Mutating an antibody Fv against a Nitrospinota VOC family protein

The target, a VOC family protein from a Nitrospinota bacterium: MASDSPDSRPAVALGHVSLEVSDLPASAEFFTGLGMREIVLRDSFAVLELRGGSHLILNQAEGPVSPGTKVPFDLMVDDIEATRDAFEERGLSPSGFEKGQVHTEFTISGPDGCNVTMTSSHTSGRVV

The starting antibody Fv: VH: QVQLQQSGPEDVKPGASVKISCKASGYKKSFLAHPLNWVKQSPGKGLEWLAHINLFLYAEYNPSLKSRATLTVDKSSSTVYLELRSLTSEDSSVYYCARGPWYAAKKPDDYWGQGTTVTVSS VL: DIVMTQTPSSLPVSLGDQASISCRSSQSFLYSSGKRYLEWYLQKPGQSPKLLIYKASNRLSGVPDRFSGSGSGTDFTLKISRVEAEDLGIYYCFQSLQLPPTFGAGTKLELK

The predicted pose of the binder on its target:
């Protein structure tokens, strides 16, 4: 039975972000390991889903991908300390924590040497 | 060495609930660094995946459980619990917990508990 | 649900024989990356299952090189080049391509 309660969330959501990668299967494995869900994996692209239904599109690059580039997004998790501990045990070599006014963050390197920032949650337990 | 120790055998009646546990030890930093799964083994039917819970504490369940199962975590004891409700004789099985591999990891692992026998009888 | 059909259900062998176990999926692992969702497990008598092969063809650390996995699409094969006594038990293929993940019914490797 459907709920009659109105959805008070904002009217728009992030639809898609894109990232060019040199090794598509390796990058898909990496990001699904960070908590994304694989929707599609083909020879030239992949679609991965984030919480709330946003997509990361991975595109097979035609040429080299520059290492050290910060991806144009960060990934928010509910328990940043537990996440860092798990990533360390997996051998992802996470950085130390950097603490800002609102967030605690750390970084990991992806298959192309790209920098992915993991950040603490700002949702305060709300369903987003 | 990661070890998974499961709770002891359960003899229960139809309609009852059971809550079985899987306690992890020997991990370095996180007992959920890889997802923890539950697998059922019935006589004559082999293995059936039931559910898992990941490091983000999100659980997924086999639809065959018809919402009769709940995974919970006690972080302080590094223990995952599987609760099965409204038991029938078809639930009589050995239940395994297993921490499976994550393939992007440099060193995938595979750890299984010893199994917990649940017997549902009138 | 994806059905994983294993053949044979029982495989009697002599020690030193080559053994071959087939696993057929009801849905294709269409792309080369789909292989990463195919695994082989061994359950020895009185023991819990253990992983042998992941990504269709990769041996887990500590698994002898007499075990090899191959296949793509719908058809996957596990081979044992020279069966040893420690290899006896029930072999299961397993897919995690689609929820729910599913096992094959198993193949019992046993002495003649």
């Amino acid at each position: 039975m459907a709920s009659d309660s109105p959805d008070s969330r904002p009217a728009v959501a992030l639809g898609h972000v894109s990232l060019e990668v040199s090794d598509l299967p390796a990058s898909a494995e990496f990001f699904t390991g960070l908590g994304m869900r694989e929707i599609v994996l083909r020879d030239s692209f992949a679609v991965l889903e984030l919480r709330g239904g946003s997509h990361l599109i991975l595109n097979q690059a035609e040429g080299p991908v520059s290492p050290g580039t910060k991806v144009p997004f960060d990934l928010m998790v509910d328990d940043i300390e537990a996440t860092r501990d798990a990533f360390e045990e997996r051998g992802l070599s996470p950085s130390g924590f950097e603490k800002g006014q609102v967030h605690t963050e750390f970084t990991i390197s992806g298959p192309d040497g790209c920098n992915v920032t993991m950040t603490s949650s700002h949702t305060s337990g709300r369903v987003v | 060495q990661v070890q998974l120790q499961q709770s002891g055998p359960e003899d229960v009646k139809p309609g009852a609930s059971v809550k079985i546990s899987c306690k992890a030890s020997g991990y370095k930093k996180s007992f959920l660094a890889h997802p923890l799964n539950w697998v059922k083994q019935s006589p004559g039917k082999g293995l059936e995946w039931l559910a898992h819970i990941n490091l983000f504490l999100y659980a997924e369940y086999n639809p065959s459980l018809k919402s009769r199962a709940t995974l919970t975590v006690d972080k302080s004891s590094s223990t995952v619990y599987l609760e099965l409700r409204s038991l029938t004789s078809e639930d009589s099985s050995v239940y395994y917990c297993a921490r499976g591999p994550w393939y992007a990891a440099k060193k995938p692992d595979d750890y299984w508990g010893q199994g917990t026998t649940v017997t549902v009888s009138s | 649900d994806i059905v994983m059909t294993q053949t044979p259900s029982s495989l009697p062998v002599s020690l030193g024989d080559q053994a071959s176990i087939s696993c057929r999926s009801s849905q294709s692992f269409l792309y080369s990356s789909g292989k990463r969702y195919l695994e082989w497990y061994l359950q020895k008598p009185g023991q819990s299952p253990k992983l042998l092969i992941y990504k269709a063809s990769n041996r887990l650390s500590g698994v002898p090189d007499r075990f090899s996995g191959s296949g793509s699409g719908t058809d996957f094969t596990l081979k044992i080049s020279r069966v040893e006594a420690e290899d006896l038990g029930i072999y299961y293929c397993f897919q995690s391509l689609q929820l729910p993940p599913t096992f094959g019914a198993g193949t019992k490797l046993e002495l003649k």

All structures and binding changes here are computational predictions, unconfirmed by measurement. Binder residues are labelled heavy or light and numbered sequentially along each chain, not by an antibody scheme. Unlabelled residues are the target's.

The site is largely acidic. Heavy CDR-H1 lies along the helix bearing Asp85, Ala86, Glu89 and Arg90, while CDR-H2 covers a nonpolar patch at Leu34 and Val77. The light chain faces Pro25, Glu29, Glu38 and Leu41. Each step mutates the template, meaning the best design so far.

Q: After heavy phenylalanine 56 to proline, how does binding compare with the template's?

A: It is predicted to be far worse, so the template stays. Heavy Phe56 rests against Leu34, Gly35 and Val77, whereas proline only grazes Asp78. The binder shifts, losing a hydrogen bond and a salt bridge to Glu89. Proline probably covers the patch poorly and may distort the loop.

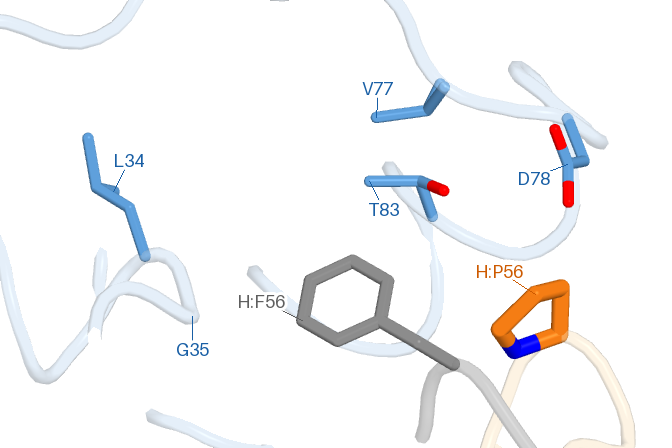
Heavy phenylalanine 56 to proline, with the old side chain gray, the new one orange, and target residues including Leu34, Val77 and Asp78 blue. Here and below, any dashes link polar atoms that lie close in one sampled model; the text goes by what most predictions agree on, which may be fewer bonds.

Q: Is light arginine 36 to asparagine likely to gain or lose affinity?

A: A gain is predicted, and this becomes the template. Arginine's contacts with Pro25, Glu29 and Glu38 go, and asparagine makes no lasting replacement. Instead, light Lys35 forms a salt bridge with Glu38, and light Tyr37 moves its hydrogen bond from Glu38 to Glu29. The smaller residue may let its neighbours pair better with these acids.

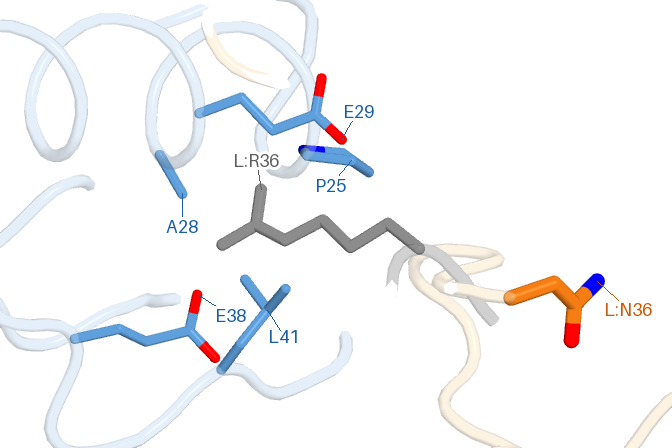
Light arginine 36 to asparagine, near Pro25, Glu29 and Glu38.

Q: Would you keep or drop a variant combining heavy alanine 33 to glutamate, heavy tryptophan 102 to leucine and light serine 33 to methionine?

A: Drop it; predicted binding suffers greatly. In the template, heavy Ala33 contacts Ala86, Glu89 and Arg90, heavy Trp102 lies against Gly33 and Arg90, and light Ser33 brushes Pro25 and Leu41. The variant cannot be placed reliably. Repulsion near Glu89 or loss of the large ring could matter, but neither is isolated.

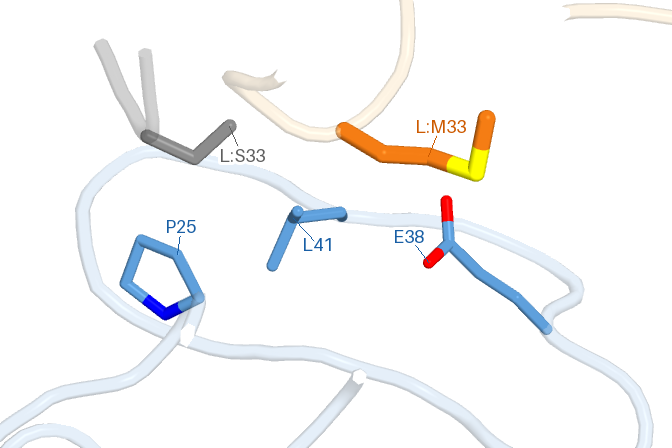
Light serine 33 to methionine, overlaid on the template's pose near Pro25, Glu38 and Leu41.

Q: Would ordering light serine 32 to leucine give me a better binder?

A: No, a worse one is predicted, and the template stands. Neither residue holds a target contact. Heavy Leu55 loses its packing against Thr83, but the contacts offer no clear explanation.

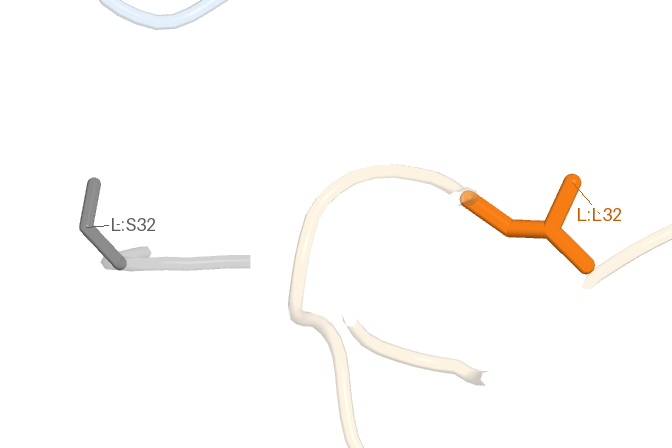
Light serine 32 to leucine, with the template overlaid on the new pose and no target residue nearby.

Q: How does heavy alanine 105 to serine compare with the template?

A: Its modelled binding is worse, so it is set aside. Neither side chain engages the target. Heavy His34 gains packing against Arg90, which does not explain the decline.

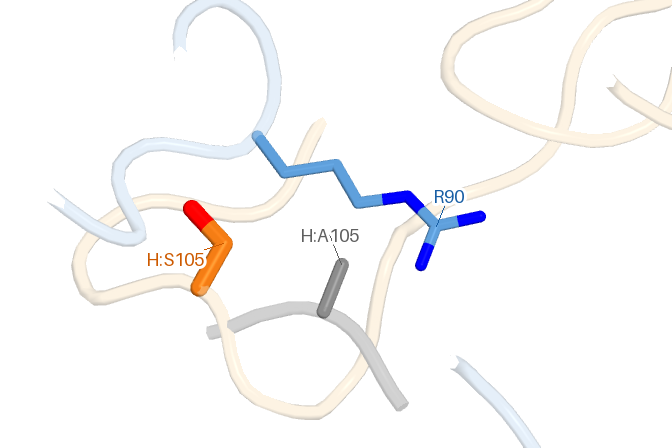
Heavy alanine 105 to serine near Arg90, with the template overlaid on the new pose.

Q: Is affinity likely to rise or fall with heavy alanine 104 to leucine, heavy alanine 105 to threonine and light serine 33 to asparagine?

A: It is predicted to fall sharply, and none is kept. The original residues touch the target lightly at most, and the variant has no trustworthy placement. All three side chains grow, so crowding is possible, but no single mutation can be blamed.

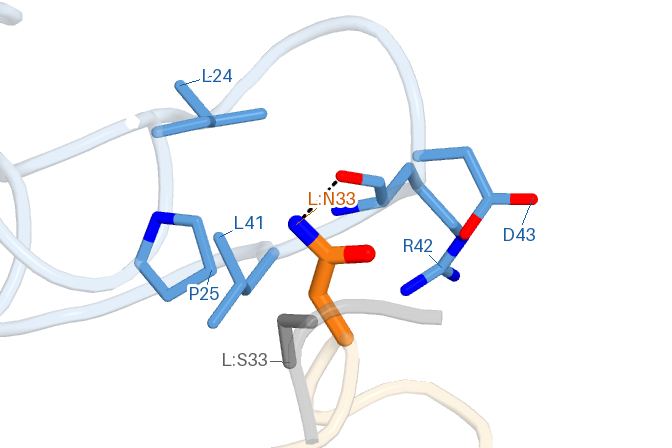
Light serine 33 to asparagine, near Pro25, Leu41 and Asp43.

Q: Would you keep or drop light tyrosine 37 to leucine?

A: Drop it; computed binding weakens. Tyrosine both packs against Glu29 and hydrogen-bonds to it, while leucine does neither. The ring's reach and its hydroxyl probably suit this carboxylate.

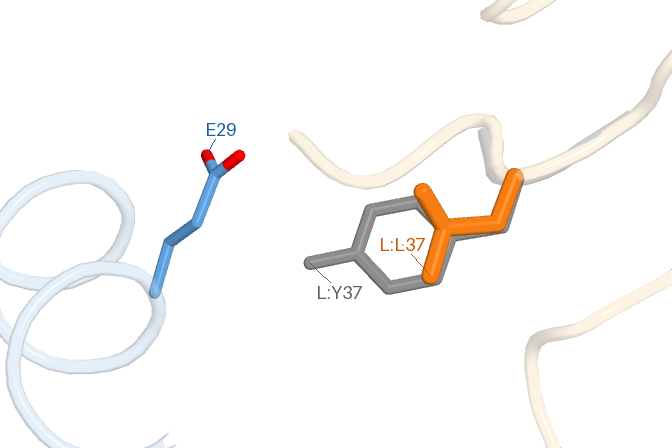
Light tyrosine 37 to leucine, beside Glu29.

Q: Would heavy lysine 29 to tyrosine give me a better binder?

A: No, it is predicted to be far worse and is discarded. Tyrosine keeps the packing against Asp85 and Glu88 and the backbone hydrogen bond to Glu89, even adding packing there. However, a positive charge among three acids disappears, and light Tyr37 loses its bond to Glu29. Charge may matter more here than extra surface.

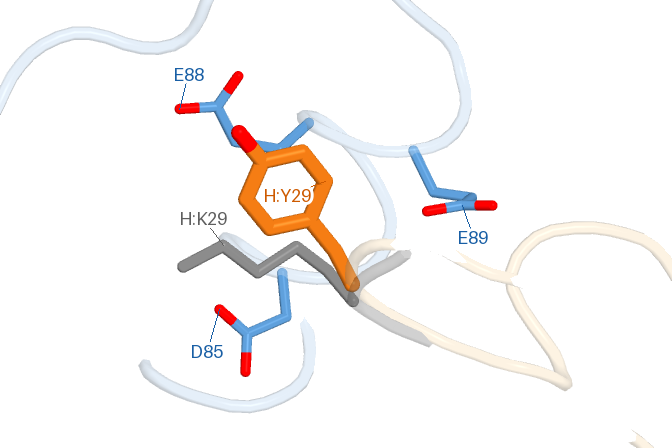
Heavy lysine 29 to tyrosine, beside Asp85, Glu88 and Glu89.

Q: Following heavy histidine 34 to phenylalanine, how does the binder compare?

A: It is predicted to bind better and becomes the template. Histidine only skims Arg90, whereas phenylalanine settles against Glu89 and Arg90, plausibly because a nonpolar ring suits their aliphatic portions. Heavy Tyr27 also meets Glu89, and light Tyr31 gains a backbone hydrogen bond to Arg42.

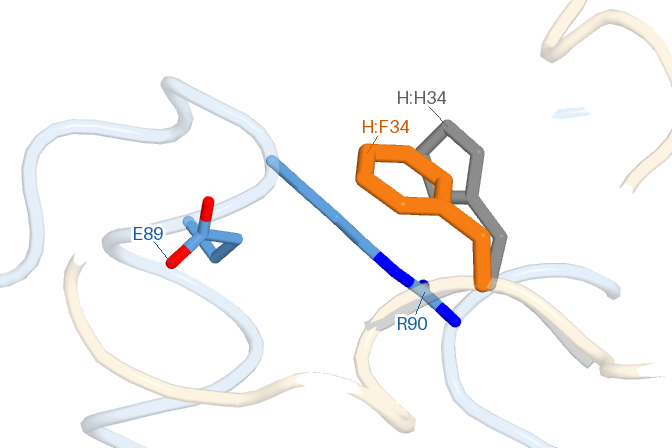
Heavy histidine 34 to phenylalanine, beside Glu89 and Arg90.

Q: Is heavy phenylalanine 34 to tyrosine likely to gain or lose affinity?

A: Likely neither; predicted affinity holds, and phenylalanine stays. Tyrosine retains the packing against Arg90 but not Glu89, suggesting that the ring on Arg90 is what counts.

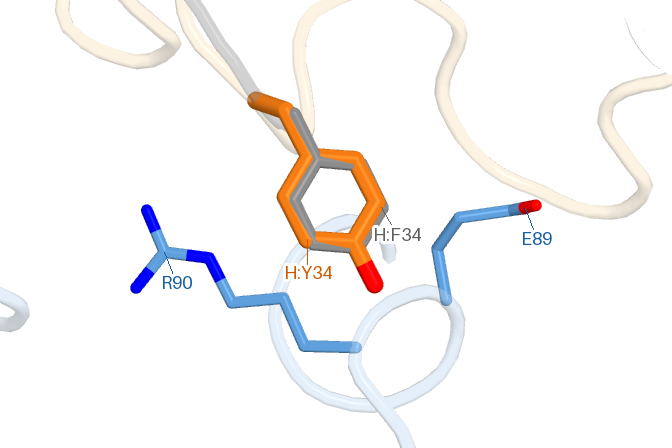
Heavy phenylalanine 34 to tyrosine, beside Glu89 and Arg90.

Q: Would you keep or drop light serine 96 to threonine?

A: Either would do; predicted binding hardly shifts, and the template keeps serine. Neither residue has a stable target contact, and new packing of heavy Tyr103 against Glu29 brings no evident benefit.

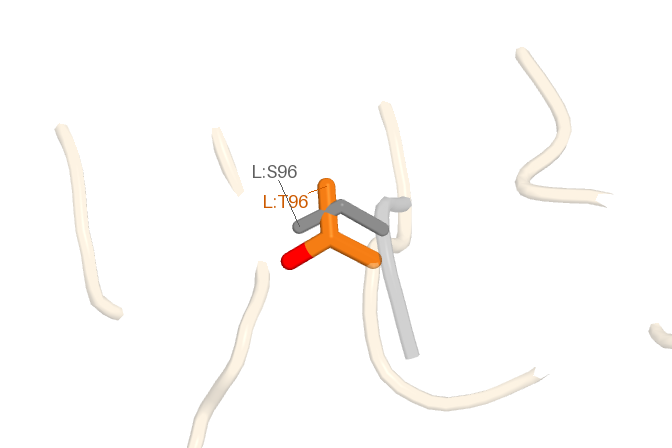
Light serine 96 to threonine, with no target residue nearby.

Q: Would ordering heavy alanine 104 to glycine give me a better binder?

A: No, an equivalent one is expected, so alanine stays. Neither residue steadily contacts the target. Light Tyr31 loses its bond to Arg42, apparently at little cost.

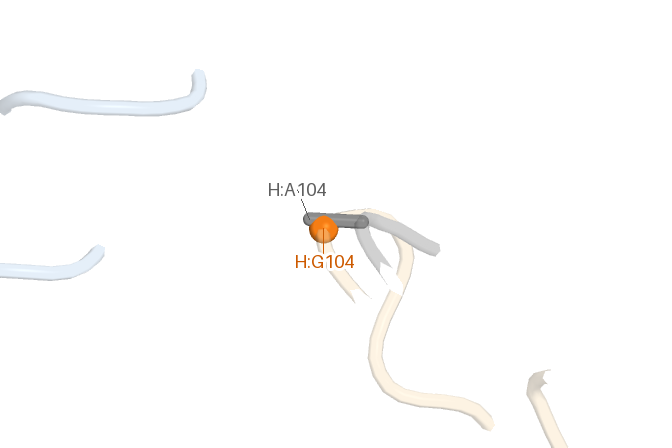
Heavy alanine 104 to glycine, with no target residue nearby.

Q: How does binding compare after heavy phenylalanine 56 to tyrosine, light serine 32 to leucine and light glycine 34 to leucine?

A: It is predicted to improve, and all three enter the template. Heavy Tyr56 still covers Leu34 and Val77 and adds a hydrogen bond to the Leu34 backbone. Light Leu34 packs against Pro25 and Leu41, where glycine merely brushed Pro25. Light Leu32 gives up the hydrogen bond serine had by now formed with Glu38, and light-chain bonds to Arg42 and Asp43 also go. The added hydroxyl and nonpolar packing may outweigh these losses, but their shares cannot be separated.

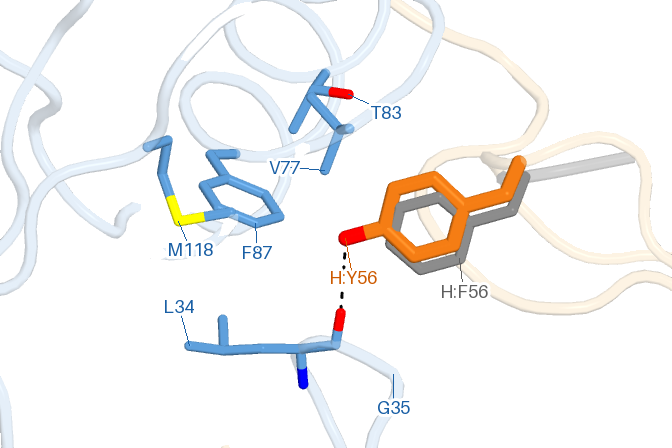
Heavy phenylalanine 56 to tyrosine, near Leu34, Gly35 and Val77.

Q: Is affinity likely to rise or fall with heavy serine 30 to threonine, heavy phenylalanine 34 to proline and heavy alanine 104 to lysine?

A: A steep fall is predicted, so the template stands. Beforehand, heavy Ser30 contacts Asp85, Ala86 and Glu89, heavy Phe34 rests on Arg90, and heavy Ala104 grazes Glu29. No dependable pose emerges afterwards. Proline removes the aromatic ring and may bend CDR-H1, though the other mutations could contribute.

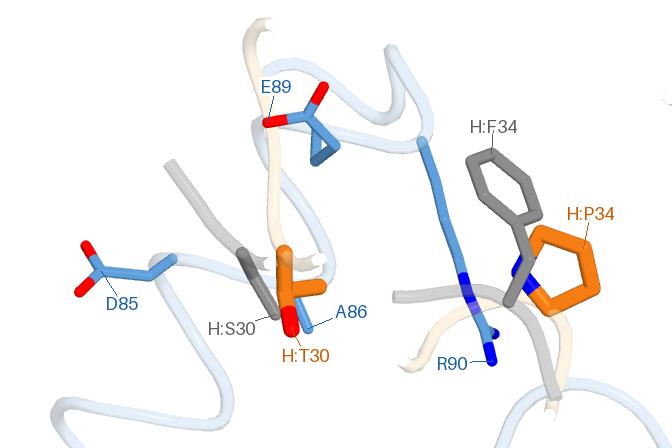
Heavy serine 30 to threonine and heavy phenylalanine 34 to proline, overlaid on the template's pose near Asp85, Ala86, Glu89 and Arg90.

Q: Would you keep or drop heavy phenylalanine 34 to tyrosine together with heavy alanine 59 to proline and light leucine 34 to glycine?

A: Drop them; modelled binding suffers. Heavy Tyr34 still meets Arg90 and was neutral alone earlier. Light Gly34 forfeits the packing against Pro25 and Leu41, a plausible cause. Heavy position 59 makes no stable contact either way, but proline could alter its loop.

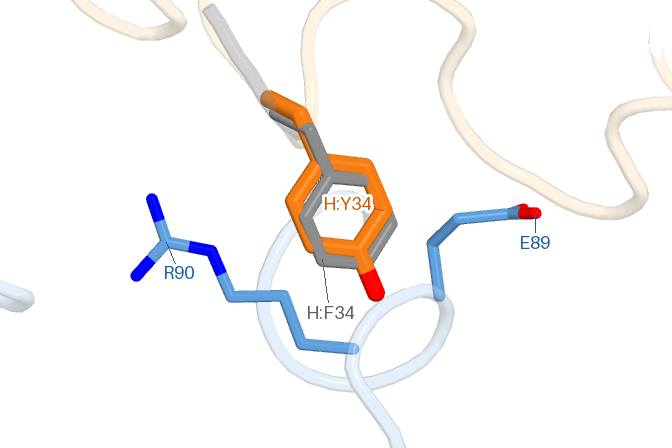
Heavy phenylalanine 34 to tyrosine, near Glu89 and Arg90.

Q: Would heavy serine 30 to threonine, heavy tyrosine 103 to leucine and light serine 33 to alanine give me a better binder?

A: No, a worse one is predicted, and none is kept. Heavy Thr30 holds Asp85 and Glu89 but loses Ala86. Heavy Leu103 loses a faint touch on Glu29, and light Ala33 grazes Ile39 instead of Glu38 and Leu41. The binder shifts, with heavy Tyr56 leaving Leu34 to bond with Thr83. That move may explain the loss, but its trigger is unclear.

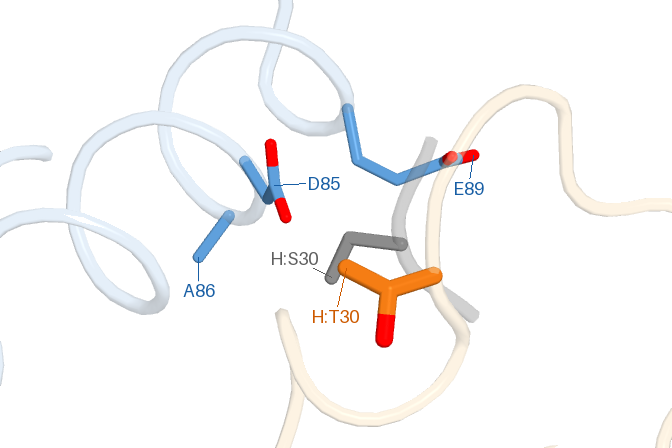
Heavy serine 30 to threonine, near Asp85, Ala86 and Glu89.

The best design carries heavy Phe34, heavy Tyr56, light Leu32, light Leu34 and light Asn36. Its interface is confidently modelled, and it is predicted to bind far better than the start: VH: QVQLQQSGPEDVKPGASVKISCKASGYKKSFLAFPLNWVKQSPGKGLEWLAHINLYLYAEYNPSLKSRATLTVDKSSSTVYLELRSLTSEDSSVYYCARGPWYAAKKPDDYWGQGTTVTVSS VL: DIVMTQTPSSLPVSLGDQASISCRSSQSFLYLSLKNYLEWYLQKPGQSPKLLIYKASNRLSGVPDRFSGSGSGTDFTLKISRVEAEDLGIYYCFQSLQLPPTFGAGTKLELK

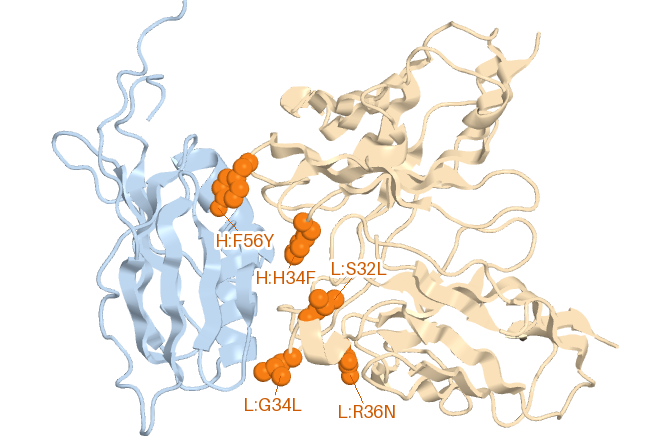
The final complex, with the target pale blue, the binder pale orange and side chains changed from the start as orange spheres.

The predictions favor a CDR-H1 whose backbone hydrogen-bonds to Glu89 and Arg90, with positive heavy Lys29 among the acids and phenylalanine or tyrosine at heavy 34 against Arg90. They also favor an aromatic ring at heavy 56 over Leu34 and Val77. Around Glu38 and Glu29, they prefer light Lys35 and light Tyr37 as partners, with asparagine rather than arginine between them.

Small residues at heavy 30 and 33, heavy Trp102 against Gly33 and Arg90, and nonpolar light Leu34 against Pro25 and Leu41 also appear favored, although that evidence comes from combined mutations. The predictions discourage replacing interface aromatics with proline or leucine, and removing the charge or hydroxyl that heavy Lys29 and light Tyr37 offer the target's acids.